Mutating a nanobody against Puccinia holo-[acyl-carrier-protein] synthase

The target is holo-[acyl-carrier-protein] synthase from Puccinia: MVVRLSTWIVDISGWEPDPIEWTATLAQFSPEIQAKIRSYHHHIDAQRSLVGKLLVHTIVCRTYSVPWDSIKIQTRSDGKPYLDTPLPPGCRFQFNLSHDGSMVVCCFSEENWGPLTTQATTQKISVSPGIQATR

The starting nanobody, numbered sequentially along its chain, is: EVQLQASGGGLVQAGGSLRLSCAASRSISRFPRTGWYRQAPGKQRELVASIIAGIFLIYPDSVKGRFAISRDNAENTVYLQMNSLKPEDTAVYYCNTEDRSGRNFWGQGTQVTVSS

This is the structural model for those sequences.
Amino acid sequence: MVVRLSTWIVDISGWEPDPIEWTATLAQFSPEIQAKIRSYHHHIDAQRSLVGKLLVHTIVCRTYSVPWDSIKIQTRSDGKPYLDTPLPPGCRFQFNLSHDGSMVVCCFSEENWGPLTTQATTQKISVSPGIQATR
Amino acid sequence: EVQLQASGGGLVQAGGSLRLSCAASRSISRFPRTGWYRQAPGKQRELVASIIAGIFLIYPDSVKGRFAISRDNAENTVYLQMNSLKPEDTAVYYCNTEDRSGRNFWGQGTQVTVSS
């Protein structure tokens, strides 16, 4: 078993999507997720939640080369999110989302067939500054 | 269904700068991945910069801090600002976008040549 442990850290302090971009981004998710994000009283909480879900989508899409629309994130009865997307046999993907201030963090593990090994990495992900040429 | 047109390449001395542009024939603001790749003769195509989910910026270590990807959704255009250019940055640069169903679209390449 090959186990990779990874941490992606995103600072969202520079991310200020306009209302059209916000709505289009939110529309990528199920009505249930959209409703949850819209239920936050403070916009910063909605931003952190949306970025967290985008981060999981991004990681899964890149790791397993699956189409964006095939990725399905569900919530267990205890409130913990999980990946409900079929993965190749012998592959397991687990993740945890957290945040503190402007930081959104995803810790995730990938298990694949092979000799027992463990690898750990941390990656800081930059956030797009938005529209530069026409501000 | 999307046509991409890359431009802005050319010859520049080491230490110089270039800005590449990639114009899309339609809006790609909701496409989950758009980016720049490069290929030098005899080498495999490699990622140079990408915007993922409209928000996350990804760079390999070889260009981090020197290159910056950005986009203008109103103009359907993606940019690559390349600073502190080195001879090893010499390559054909391609822009690419991937739609939500996994279809990839590639622009024609633009040559960047960095002289010592």
């Amino acid at each position: 078993m090959v186990v990779r442990l990874s941490t992606w850290i995103v600072d969202i302090s520079g991310w200020e999507p306009d209302p059209i971009e916000w709505t289009a981004t939110l529309a990528q998710f199920s009505p249930e997720i959209q409703a949850k994000i819209r239920s936050y009283h403070h916009h910063i909480d909605a931003q952190r939640s949306l970025v967290g879900k985008l981060l999981v989508h991004t990681i899964v899409c890149r790791t397993y080369s699956v189409p964006w629309d095939s990725i399905k994130i569900q919530t267990r009865s205890d409130g913990k999110p999980y990946l409900d997307t079929p993965l190749p046999p012998g592959c397991r993907f687990q993740f945890n989302l957290s945040h503190d201030g402007s930081m959104v963090v995803c810790c995730f593990s990938e298990e694949n067939w092979g000799p027992l090994t463990t690898q750990a990495t941390t990656q800081k992900i930059s956030v797009s500054p938005g529209i530069q040429a026409t501000r | 269904e999307v046509q991409l047109q890359a431009s802005g390449g050319g010859l520049v001395q080491a230490g110089g700068s270039l800005r590449l542009s990639c114009a899309a024939s339609r809006s790609i603001s909701r496409f989950p991945r758009t980016g720049w790749y490069r290929q030098a003769p005899g080498k495999q195509r490699e990622l140079v910069a990408s915007i993922i989910a409209g928000i996350f910026l990804i760079y390999p270590d070889s260009v981090k801090g020197r290159f910056a990807i950005s986009r203008d959704n109103a103009e359907n255009t993606v940019y690559l600002q390349m600073n502190s250019l080195k001879p090893e940055d010499t390559a054909v640069y391609y822009c690419n976008t991937e739609d939500r169903s996994g279809r990839n679209f590639w622009g024609q390449g633009t040559q960047v040549t960095v002289s010592s």

Every structure and outcome here is a computed prediction, and none comes from a measurement.

Is binding preserved in the Arg100Trp variant? In the binder's CDR3, Arg100 forms a salt bridge with the target's Asp69, hydrogen bonds to Gln28, and backbone hydrogen bonds with Trp68 and Asp69. No, predicted binding falls sharply, and the variant finds no reliable placement. Tryptophan has no charge to offer Asp69, which probably matters at this polar spot.

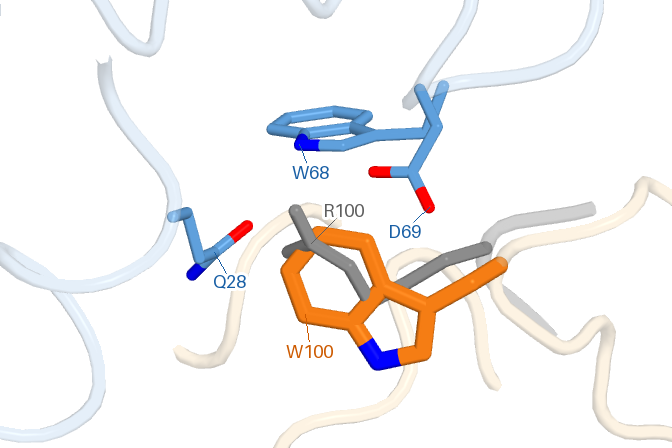
Arg100Trp overlaid on the earlier pose near Gln28, Trp68 and Asp69, with the old side chain gray, the new one orange and target residues blue. These views use one predicted model apiece and draw its polar contacts as dashes; the discussion ignores those that don't recur across predictions.

Does Ile52Thr make this a better binder? Ile52, in CDR2, rests against the target's helical Thr58 and Arg62. Yes, by prediction it does, and it joins the best design so far. Thr52 keeps only the Thr58 contact, while the binder's Ile58 leaves the target's Ile125. Lost contacts hardly explain a gain, though a smaller, polar side chain may suit these polar neighbours.

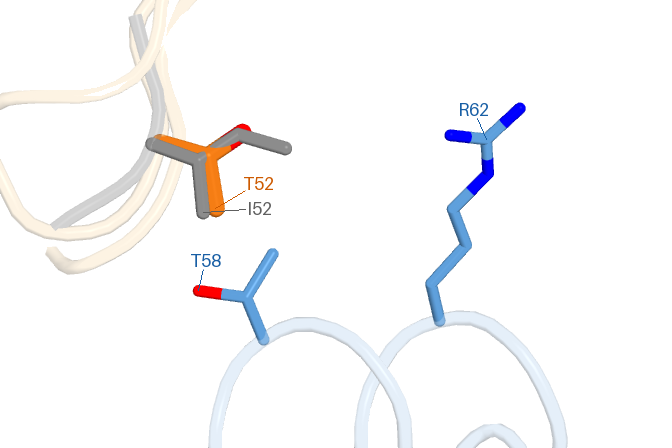
Ile52Thr with the target's Thr58 and Arg62.

Would Phe56Tyr help or hurt? Phe56, in CDR2, sits among the target's Val10, Val51, Leu54, Leu55, Thr58 and Ile125. It is predicted to hurt badly, leaving no dependable pose. Tyrosine adds just a hydroxyl, but this greasy pocket likely offers it neither room nor a good partner.

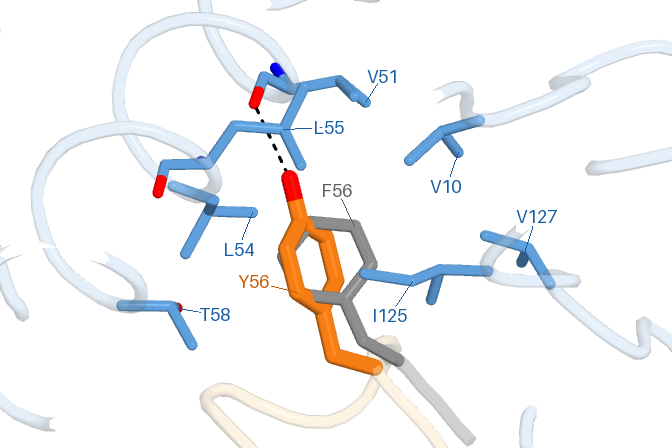
Phe56Tyr among the target's Val10, Val51, Leu54, Leu55, Thr58 and Ile125.

What impact does Arg30Ile have? Arg30, in CDR1, only grazes the target's Ala24. The predicted impact is negligible, so Arg30 stays. Ile30 settles against Ala24, and the binder's Arg71 gains a salt bridge with the target's Glu21, but these contacts may be too peripheral to matter.

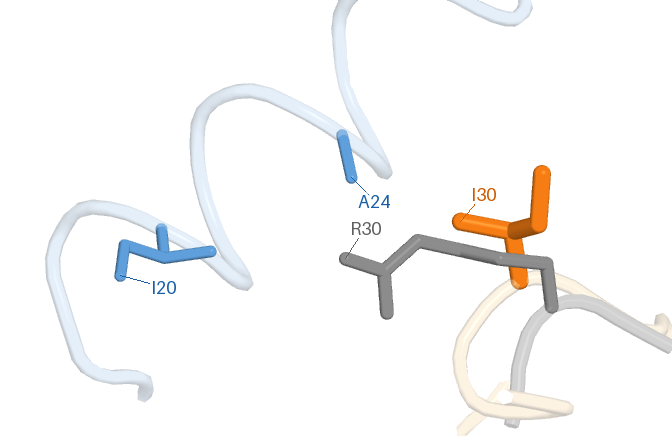
Arg30Ile beside the target's Ile20 and Ala24.

What is the verdict on Ile55Phe? Ile55, in CDR2, leans on the target's Trp15 and Val127 and shares a backbone hydrogen bond with Ser128. It is strongly unfavourable, with predicted binding far down. Phe55 reaches the target's Trp15, Val51, Leu54 and Pro129, but the pose shifts and its backbone bond moves to Gly130. The ring seems too large to leave the loop in place.

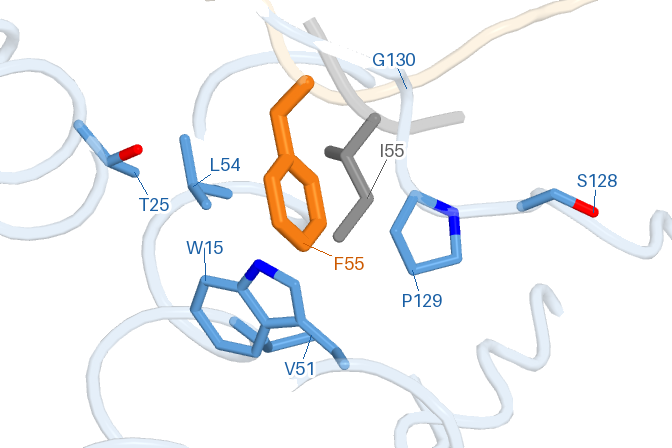
Ile55Phe near the target's Trp15, Val51, Leu54, Ser128, Pro129 and Gly130.

Does binding survive Glu98Arg? Glu98, in CDR3, just brushes the target's Cys61. It is predicted to weaken. The nanobody adopts a different pose, with Arg98 hydrogen bonding to the backbone of the target's Glu16. A longer side chain of opposite charge may fit the original arrangement poorly.

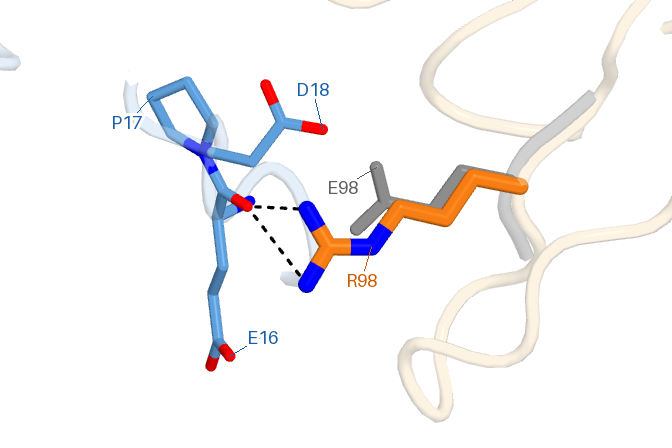
Glu98Arg near the target's Glu16, Pro17 and Asp18, with the old binder overlaid on the new pose.

Does Glu98Trp, replacing that same glutamate at the edge of the target's Cys61, make a better binder? No, the prediction is a far worse one. Trp98 does lie against Cys61, so the contacts leave the drop unexplained. Both replacements tried here are bigger than glutamate and remove its negative charge, and either feature could be responsible.

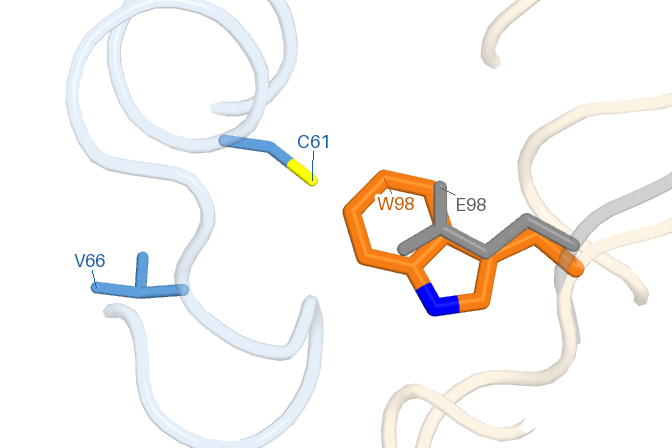
Glu98Trp beside the target's Cys61 and Val66.

Would Ile55Ser help or hurt, given that Ile55 touches the target's Trp15 and Val127? It is expected to hurt severely, and no convincing pose emerges. Serine is probably too small and polar to cover this hydrophobic surface.

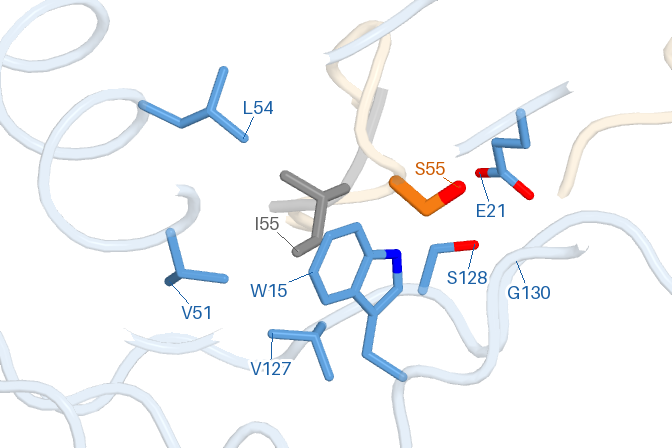
Ile55Ser overlaid on the earlier pose, near the target's Trp15, Leu54, Val127 and Ser128.

How does Ile55Trp affect binding? It replaces the same isoleucine, which lies against the target's Trp15 and Val127 and pairs backbones with Ser128. The predicted effect is strongly negative. Trp55 keeps both side-chain contacts, adds the target's Leu54 and hydrogen bonds to Thr25, yet the Ser128 bond disappears and the pose shifts. As with phenylalanine, bulk appears to disturb the backbone pairing.

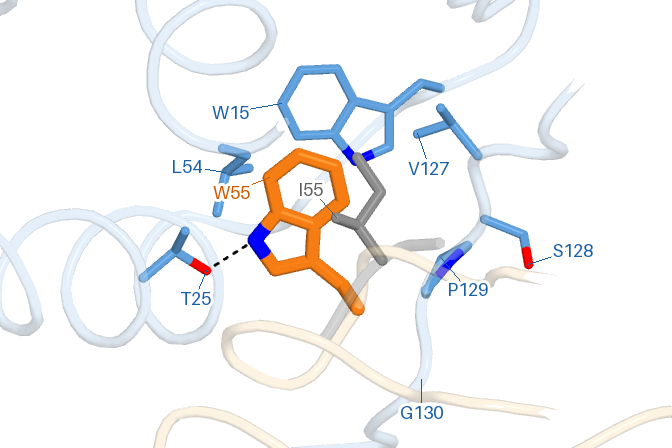
Ile55Trp among the target's Trp15, Thr25, Leu54, Val127 and Ser128.

What verdict does Gly102Tyr earn? Gly102, in CDR3, makes only glancing contact with the target's Pro67. An unfavourable one, as predicted binding goes down. Tyr102 hydrogen bonds to the target's Ser65, and the binder's Ala53 gains a backbone bond to Gln28, but Arg100 loses its backbone bond with Asp69. Glycine may let the loop take the shape Arg100 needs.

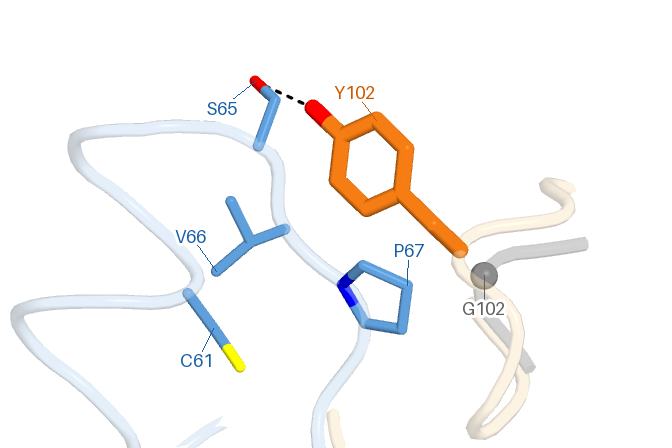
Gly102Tyr near the target's Ser65, Val66 and Pro67.

Is binding preserved with Phe56Leu? Phe56 occupies the pocket lined by the target's Val10, Val51, Leu54, Leu55, Thr58 and Ile125. It is predicted to be preserved and improved, so Leu56 joins Thr52 in the best design so far. Leucine gives up Val10 and Val51 but keeps the rest. The pose shifts, and the binder's Ala53 loses contacts while its Ser29, Arg33 and Thr52 gain a backbone hydrogen bond to Gln28, contact with Cys61 and a hydrogen bond to Thr58, respectively. A smaller hydrophobic residue may let the whole nanobody settle more comfortably.

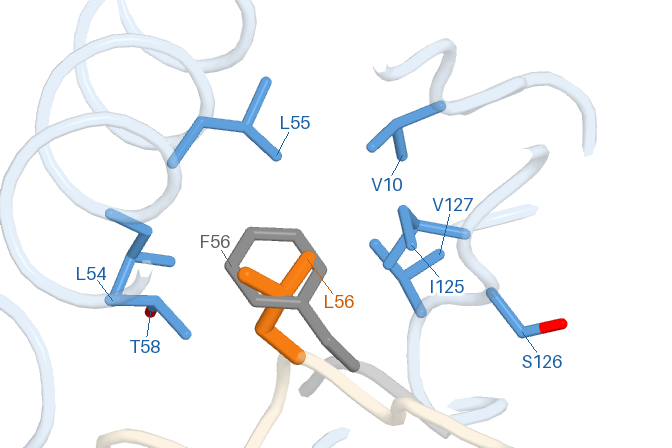
Phe56Leu with the target's Val10, Leu54, Leu55, Thr58 and Ile125.

Does Gly54Tyr improve the binder? Gly54, in CDR2, scarcely meets the target's Ser128. No, it makes a worse one in the prediction. Tyr54 hydrogen bonds to the target's Gln28 and lies against Trp68, but the pose shifts and the contacts just gained by Ser29, Arg33 and Thr52 vanish. Accommodating the ring seems to cost more than it brings.

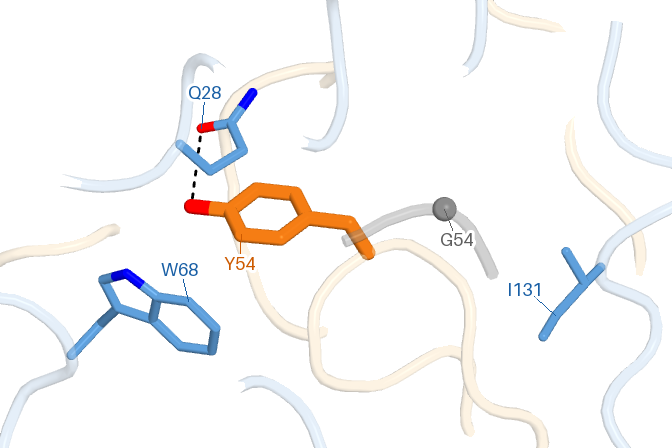
Gly54Tyr near the target's Gln28, Trp68 and Ile131.

Would Gly54Glu help or hurt at that same position, on the fringe of the target's Ser128? It is predicted to hurt. Glu54 merely skims the target's Ile131, and the binder's Leu56 loses touch with Thr58. Two very different side chains fare worse here, suggesting that the loop benefits from glycine's small size or backbone freedom.

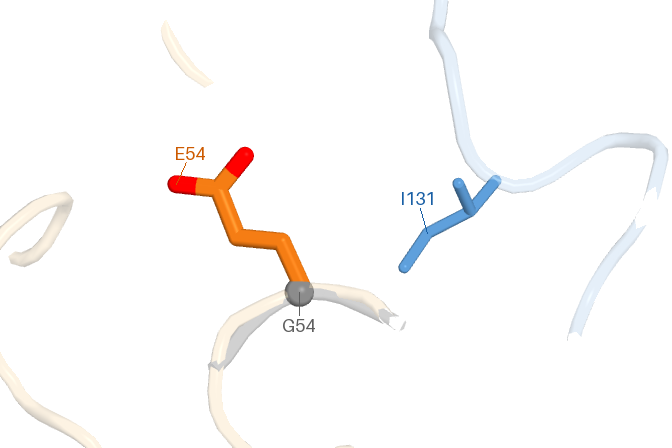
Gly54Glu beside the target's Ile131.

What is the impact of Leu56Asp? Leu56 nestles against the target's Leu54, Leu55, Thr58 and Ile125. It is heavily negative by prediction, with no trustworthy pose. Aspartate resembles leucine in shape, but burying its charge in an oily pocket is likely costly.

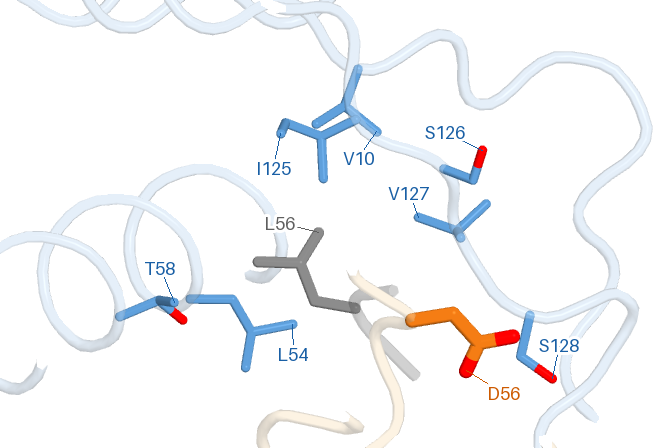
Leu56Asp overlaid on the earlier pose, near the target's Val10, Leu54, Thr58 and Ile125.

What is the verdict on Ile55Val? In the current pose, Ile55 touches the target's Trp15, Thr25 and Leu54 and keeps its backbone bond with Ser128. It is favourable, with predicted binding up, and the mutation is kept. Val55 retains all those contacts, although the binder's Lys64 loses a hydrogen bond to the backbone of the target's Lys124. The contacts reveal no clear cause, but valine may ease a tight fit while staying hydrophobic.

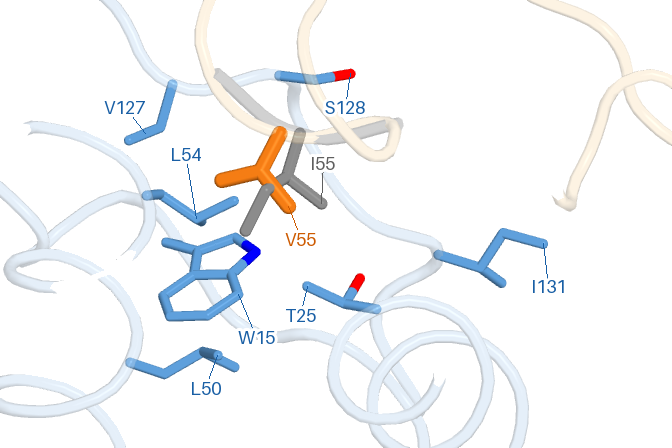
Ile55Val among the target's Trp15, Thr25, Leu54 and Ser128.

The overall best design carries Ile52Thr, Ile55Val and Phe56Leu, has a confidently modelled interface, and is predicted to bind far better than the start: EVQLQASGGGLVQAGGSLRLSCAASRSISRFPRTGWYRQAPGKQRELVASITAGVLLIYPDSVKGRFAISRDNAENTVYLQMNSLKPEDTAVYYCNTEDRSGRNFWGQGTQVTVSS

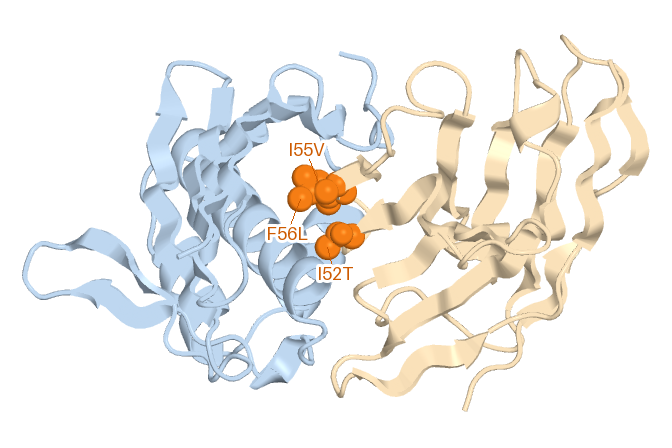
The final complex, with the target pale blue, the binder pale orange and the side chains changed from the start as orange spheres.

So what does this target want? The predictions favor a CDR2 with compact hydrophobic side chains. Leucine at binder position 56 fits among the target's Val10, Leu54, Leu55 and Ile125, while valine at 55 covers Trp15, Thr25 and Leu54. The backbones of the binder's Val55 and Leu57 pair with Ser128 and Ser126, and its Ile58 rests on Trp8, Thr58 and Ile125. Polar partners are favored nearby: threonine at 52 for the target's Thr58, and arginine at 100 for Gln28 and Asp69. The binder's Pro32 and Arg33 add contact with Trp68.

The predictions argue against large rings or serine at binder position 55, a hydroxyl or charge in the pocket at 56, and tryptophan at 100. They also favor keeping Gly54, Glu98 and Gly102 over the larger residues tried, while position 30 accepts arginine or isoleucine. Every predicted gain comes from making a CDR2 side chain smaller, and extra contacts from a bulkier residue never bring an improvement.